A protein surface that mixes oily and charged side chains poses a double problem: a binder must cover the nonpolar groups without stranding the polar ones away from water. The site considered here, on a DUF503 domain-containing protein from Candidatus Hakubella thermalkaliphila, was such a surface, with leucines, valines, a proline and a tyrosine set among charged residues. Every structure and effect described below was computed with a structural model, so each is plausible but untested by experiment.

Target sequence: MVAVVADVEILLPYSKSLKDKRMIIKSLIDRIGNKGCASISEVDYKDVLQRSRLGIACVSPDSSSANQSIQRIKNKILSKDDVVLLKFEVNFFSL

Starting binder, a helical miniprotein of 92 residues: MLKKAFERLRRIFTENLSEEEKRELLKQALEDVGVDPDVVDEILSAGPDYKIGAQYVLKQIQHRARKGEEGDEKLAKEAEEILKKFKEELEQ

Predicted structure:
């Protein structure tokens, strides 16, 4: 059993208010974590309009599956037009 | 100055510049499009991959030129084309 944790920082170039930011973040979380494939929380910069830090965690049967899952998540972030990926640090934990 | 920011990006990717020169040009491009200084520092500290900062500048150019704030439709199309190439490269 392998857990993967991603420390993710993003920029939100079109966010003009905290309301805009929350809508963009909610949309991104729904894209990534739909149906409980991953746990996602904003862990820093909640009061900053154009920046966010997200913690993402998921559990997989093995290292190959864990890597596939986190790469799918990274690609979903990269494909979202209203964010720019700043940092994507990944740690794997064998349980 | 959207056109000026775009020209700075072009120099980063086409000229034989030192790392310090590339970093300064990227900083100036981010400032030209009105990026918050704290955000500029974060982009520059993320490492030497100028693609992150370039994407941010290009997204600002595309957004503001289409709204008619500065620049023109040709510049917005050029920024869009480069952004598509970045998306393709980052997916692989």
């Amino acid at each position: 059993m392998v857990a993967v944790v991603a420390d993710v920082e993003i920029l939100l170039p079109y966010s003009k208010s905290l309301k805009d930011k929350r809508m963009i973040i909610k949309s991104l979380i729904d894209r990534i974590g739909n149906k409980g494939c991953a746990s996602i929380s904003e862990v820093d910069y909640k009061d900053v309009l154009q920046r966010s830090r997200l913690g993402i965690a998921c559990v997989s049967p093995d290292s190959s599956s864990a890597n596939q899952s986190i790469q799918r998540i990274k690609n979903k972030i990269l494909s979202k037009d209203d964010v720019v990926l700043l940092k994507f640090e990944v740690n794997f934990f064998s349980l | 100055m959207l056109k000026k920011a775009f020209e700075r990006l072009r120099r980063i990717f086409t000229e034989n510049l030192s790392e310090e020169e590339k970093r300064e040009l990227l900083k100036q491009a981010l400032e030209d499009v009105g990026v918050d200084p704290d955000v500029v520092d974060e982009i520059l500290s993320a490492g030497p991959d100028y693609k992150i900062g370039a994407q941010y500048v290009l997204k600002q150019i595309q957004h503001r030129a289409r709204k008619g704030e500065e620049g023109d439709e040709k510049l917005a199309k050029e920024a869009e084309e480069i952004l598509k190439k970045f998306k393709e490269e980052l997916e692989q």

The model could not place this binder on the target with confidence. Each variant was made from the best design so far, called the parent, and compared with it.

The first variant, Q60E+Q62I+K87P, changed two glutamines in the binder's fourth helix and a lysine in its fifth, none with a reliable contact. It scored below the parent and still had no dependable pose. Proline tends to break helices, but its share of the loss could not be separated out.

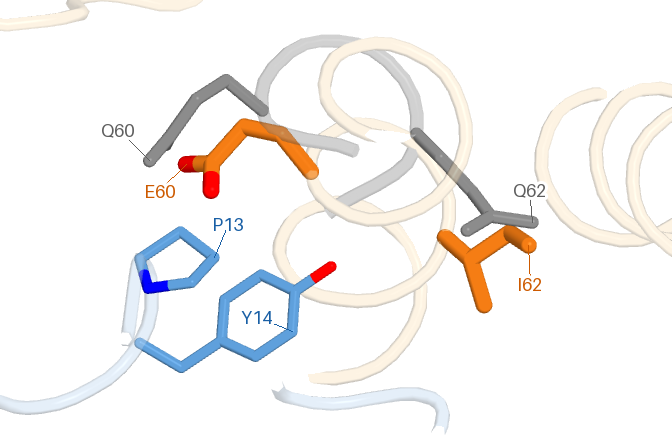
Q60E and Q62I near target Pro13 and Tyr14, with old side chains in gray, new ones in orange and target residues in blue. The close-ups each come from a single predicted structure, whose polar contacts are dashed; the text counts only contacts that most of the models share.

E42S+Q60F+H63R altered one residue in the third helix and two in the fourth, again without known partners. Computed binding went down. The placement remained uncertain, leaving no contacts to explain why.

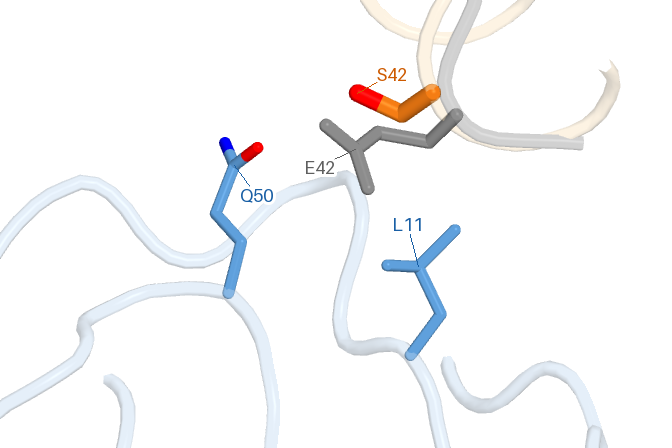
E42S near target Leu11 and Gln50, with the old binder laid onto the new pose.

E42A shortened the same third-helix glutamate to alanine. The modelled interaction got much stronger. The binder now settled into a definite position, with its Ala42 against target Arg51. Glutamate might have seemed the natural partner for arginine, but this spot apparently suited a small nonpolar group that let the helix approach. This variant became the parent.

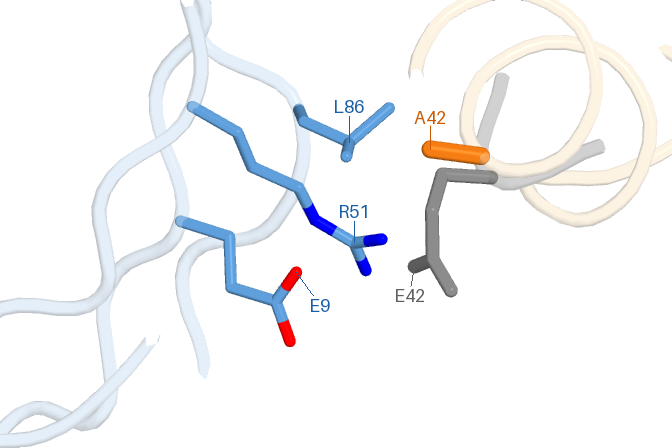
E42A with target Glu9, Arg51 and Leu86.

I52V removed one carbon from a fourth-helix isoleucine that rested on target Leu86. The mutation was predicted to be harmless but no help, and was not kept. Valine only grazed target Val84, Leu85 and Leu86, suggesting that the extra carbon contributed little.

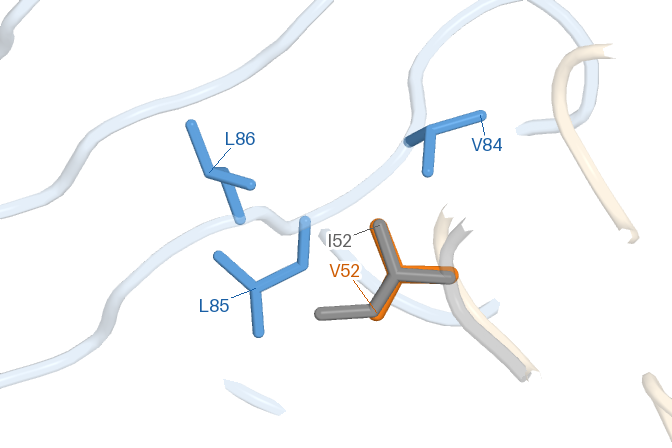
I52V beside target Val84, Leu85 and Leu86.

Y56E+K87R replaced binder Tyr56, which lay against target Leu11, Pro13 and Val84 and hydrogen-bonded to Gln50, and binder Lys87, which touched target Ser79. The predicted effect was strongly negative, and the pose became unreliable. Trading an aromatic ring for a charge amid nonpolar residues was the likelier cause, although neither mutation was tried alone.

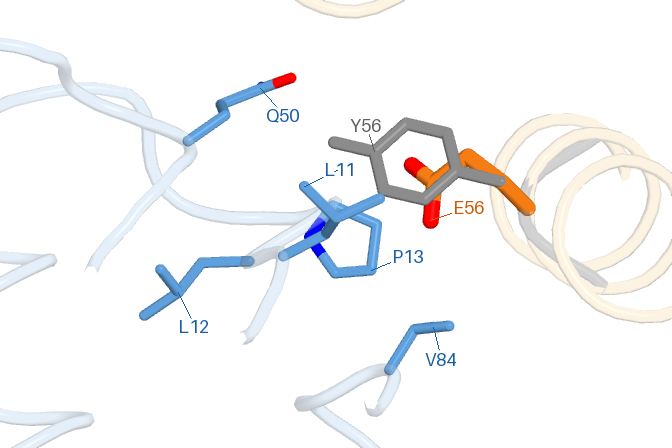
Y56E among target Leu11, Pro13, Gln50 and Val84, with the variant laid onto the parent's pose.

In A42E+I43Y+K87Q, the binder residues replaced had contacted target Arg51, Leu11 and Ser79, respectively. The variant scored far below the parent and had no settled placement. Restoring Glu42 reversed the earlier gain and may have been enough by itself, though tyrosine could also have crowded target Leu11.

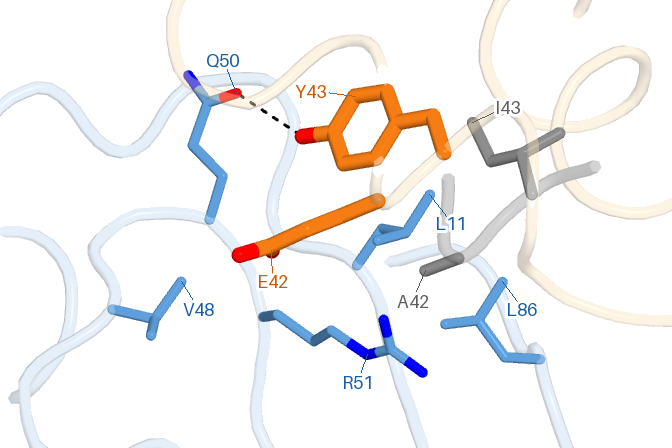
I43Y and A42E near target Leu11, Gln50, Arg51 and Leu86.

D38T+V39W changed neighbors in the third helix: Asp38 brushed target Arg51, while Val39 sat on target Leu11. Computed binding fell sharply, and the model no longer docked the binder reliably. Tryptophan may have been too large for the valine's place, or the loss of a negative charge near the arginine may have mattered.

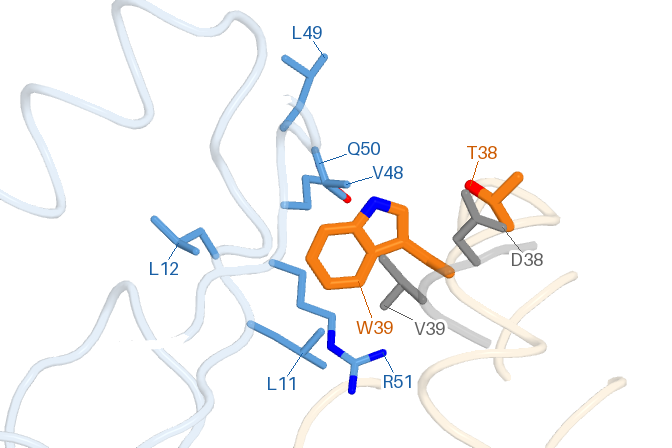
V39W and D38T near target Leu11, Gln50 and Arg51.

Y56F+K59R+Q62W fell entirely within the fourth helix. Besides the Tyr56 contacts already described, binder Lys59 lay across target Pro13, Tyr14 and Val84 and hydrogen-bonded to the Asp81 backbone, while binder Gln62 skimmed target Tyr14. The combination was predicted to be harmful. Phe56 lacked the hydrogen bond to target Gln50, both it and Arg59 lost target Val84, and binder Val39 left target Leu11. These losses probably outweighed the new packing of Trp62 on target Tyr14.

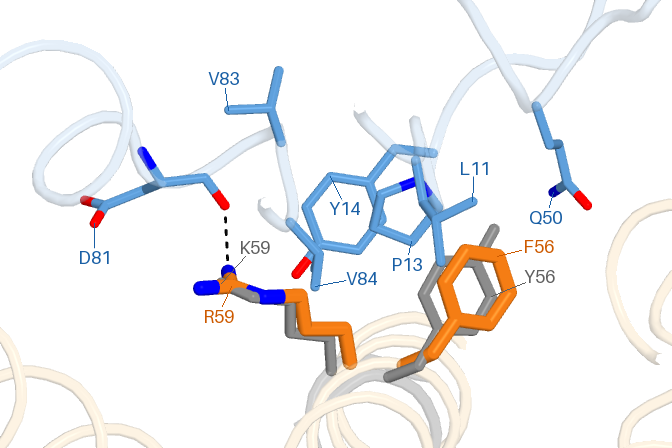
K59R and Y56F with target Leu11, Pro13, Tyr14, Gln50, Asp81 and Val84.

V39I+Q55E+E91M enlarged the valine on target Leu11, changed a glutamine with no steady partner, and replaced a glutamate that grazed target Ser79. Computed binding went up. Ile39 reached both Leu11 and Arg51 of the target, Glu55 leaned on Val84, and binder Lys59 added a hydrogen bond to the target's Val83 backbone. Met91 made no lasting contact, and binder Ala42 eased away from target Arg51. Fuller coverage of the site plausibly explained the gain, and all three mutations passed into the new parent.

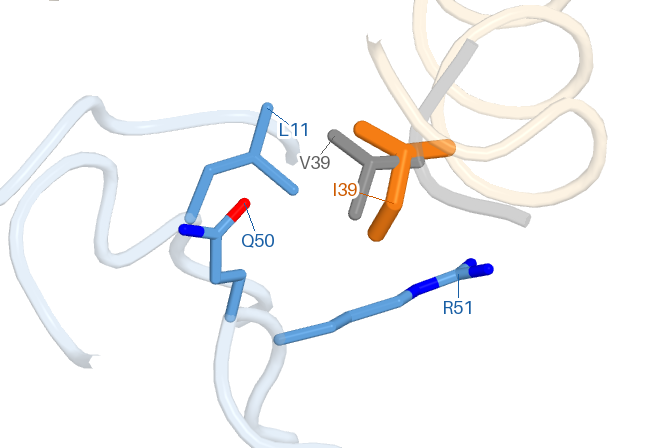
V39I with target Leu11, Gln50 and Arg51.

A42I+E55M+Y56H changed the alanine now lightly touching target Arg51 and Leu86, the glutamate on target Val84, and the tyrosine spanning target Leu11, Pro13 and Val84. The modelled interaction got much weaker, with no trustworthy pose. Added bulk at position 42 and a smaller, more polar ring at 56 were both reasonable suspects.

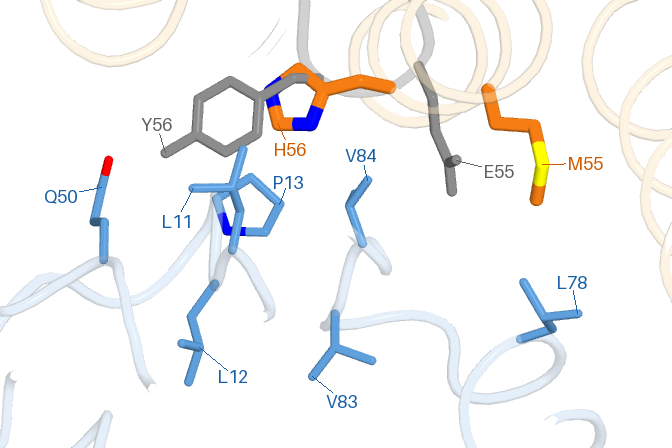
Y56H and E55M near target Leu11, Pro13, Gln50 and Val84.

R11K+G47D+Q60F altered two binder residues without steady contacts, together with Gln60, which hydrogen-bonded to the backbone of target Pro13. The variant scored level with the parent and was set aside. Phe60 traded that bond for glancing contacts with target Pro13, Tyr14 and Gln50, while Lys11 and Asp47 stayed uninvolved. Small gains and losses seemed to cancel.

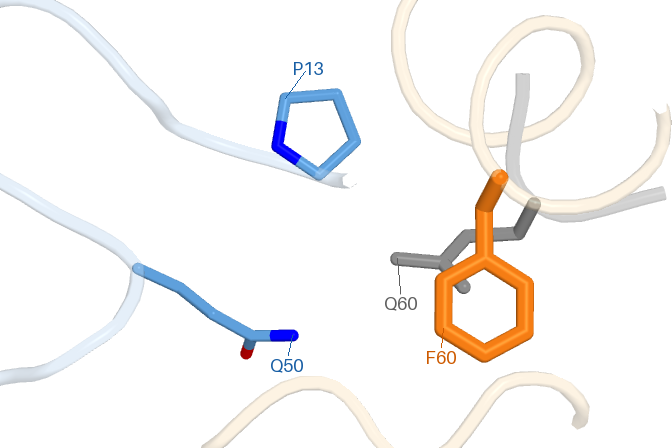
Q60F beside target Pro13 and Gln50.

I52W put tryptophan in place of the isoleucine on target Leu86. This was predicted to be very harmful. The ring packed on target Leu78 and Leu85 instead, and binder Ile39 shifted from target Arg51 to Gln50. Since valine had been tolerated, excess bulk probably disturbed the fit, despite the new hydrophobic contacts.

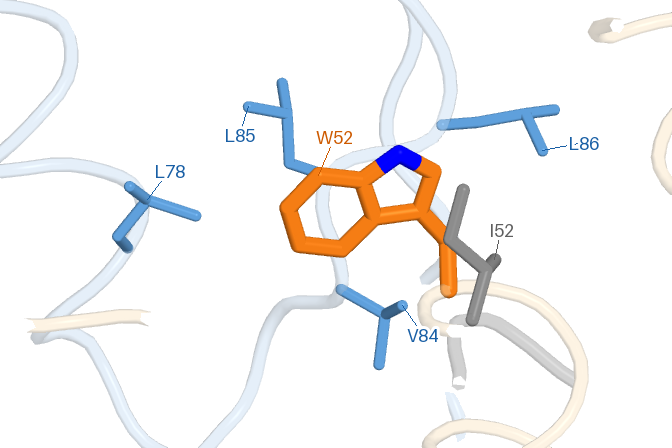
I52W with target Leu78, Val84, Leu85 and Leu86.

I39D introduced a negative charge where isoleucine touched target Leu11 and Arg51. Computed binding dropped steeply. Asp39 formed a salt bridge with the arginine but abandoned the leucine. An exposed ion pair competes with water, and this one apparently could not repay the lost nonpolar packing.

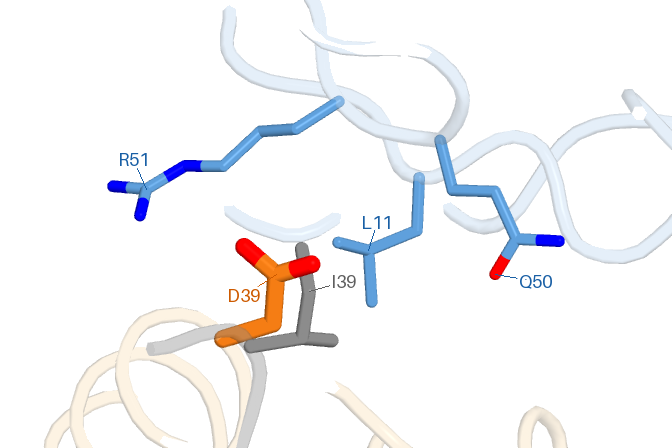
I39D with target Leu11, Gln50 and Arg51.

L44D replaced a third-helix leucine that had no steady contact with the target. The predicted effect was negative. Asp44 made no contact either, but binder Ile39 lost target Arg51, binder Ala42 regained it, and binder Gln60 hydrogen-bonded to target Gln50. The effect was presumably indirect, perhaps because aspartate supports a helix and its packing less well than leucine.

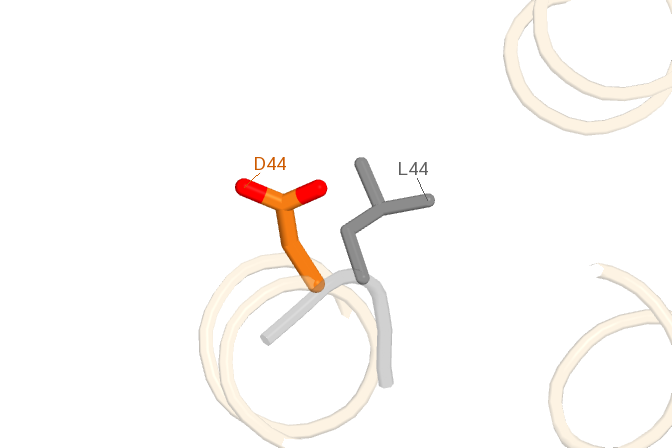
L44D, with no target residue close enough to be drawn.

I52V+Q60L shortened the isoleucine on target Leu86 and replaced the glutamine bonded to the target's Pro13 backbone. The pair scored above the parent. Leu60 packed on that proline, while Val52 again made only light contacts. Elsewhere, binder Ile39 added target Gln50, Leu90 reached target Leu78, and the Lys59 backbone hydrogen-bonded to target Tyr14, although Tyr56 lost its bond to target Gln50. Because I52V had been neutral in an earlier parent, leucine against the proline ring was the likelier source of the gain. Both mutations were carried forward.

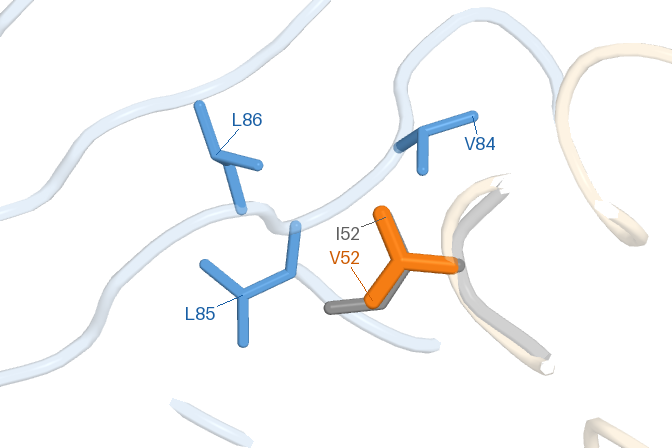
I52V next to target Val84, Leu85 and Leu86.

K3R+A46E+E78K changed two binder residues lacking steady partners, along with Ala46, which rested on target Leu86. Computed binding was essentially unchanged, so the parent stayed. Glu46 kept the leucine contact and extended to target Lys87, with no evident benefit, and the other two positions remained unengaged.

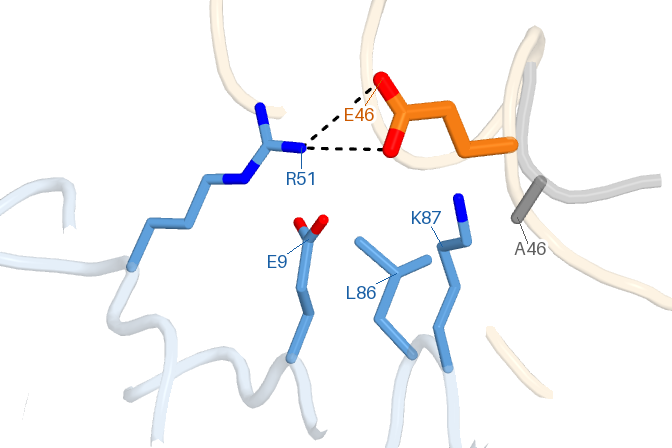
A46E with target Glu9, Arg51, Leu86 and Lys87.

A46E+L75I paired the same mutation over target Leu86 with one at a fifth-helix leucine that made no steady target contact. The modelled interaction got weaker. Glu46 retained the leucine and formed a salt bridge with target Lys87, while Ile75 stayed off the interface, so the contacts did not explain the decline. Branched isoleucine may have fitted the binder's own helix less well.

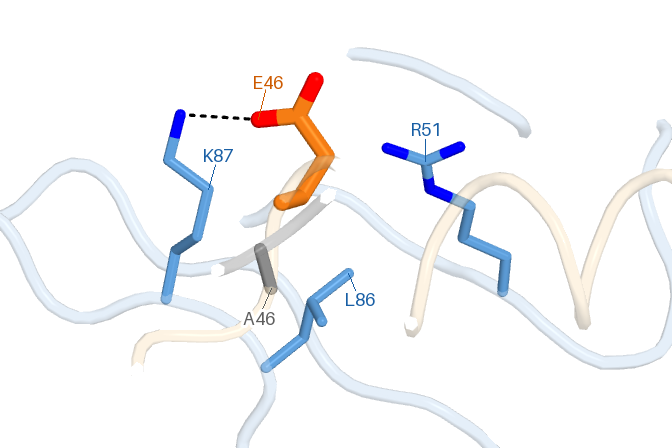
A46E beside target Arg51, Leu86 and Lys87.

The best design therefore carried V39I+E42A+I52V+Q55E+Q60L+E91M. It had a confidently modelled interface and was predicted to bind far better than the starting design.

Final sequence: MLKKAFERLRRIFTENLSEEEKRELLKQALEDVGVDPDIVDAILSAGPDYKVGAEYVLKLIQHRARKGEEGDEKLAKEAEEILKKFKEELMQ

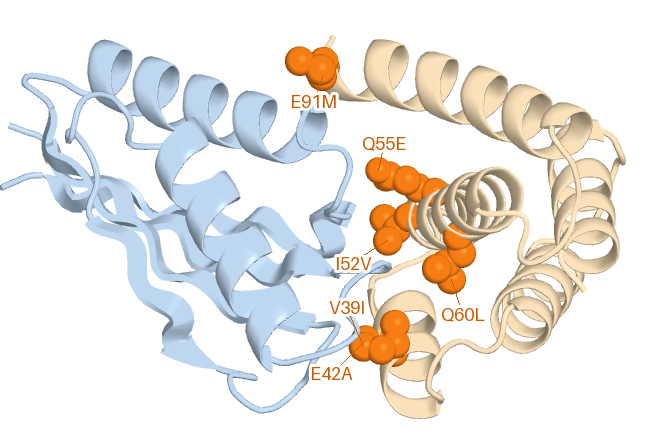
The whole final complex, with the target in pale blue, the binder in pale orange and the side chains that differ from the start as orange spheres.

Taken together, the predictions favored closely fitted nonpolar packing. In the binder's third helix, that meant medium aliphatic residues, Ile39 and Ile43, on target Leu11, a small Ala42, and Ala46 over target Leu86. In the fourth, it meant valine or isoleucine at 52, the Tyr56 ring across target Leu11, Pro13 and Val84, and Leu60 on target Pro13, flanked by Glu55 on target Val84 and His63 on target Tyr14. Binder Lys59 supplied the polar anchor, lying along target Tyr14 and Val84 and hydrogen-bonding to the Asp81 and Val83 backbones. From the fifth helix, Lys87, Leu90 and Met91 covered target Asn75, Leu78 and Ser79. Binder Lys67 remained near the like charge of target Lys16, a possible weakness that was never probed.

The predictions disfavored tryptophan at binder position 52 and aspartate at 39 or 44. With less certainty, since other mutations came along, they also disfavored bulky residues at 39, 42 and 43 and any replacement of Tyr56. Neither new salt bridge came with a predicted gain, so the model favored keeping the target's nonpolar patch snugly covered over pairing its charges.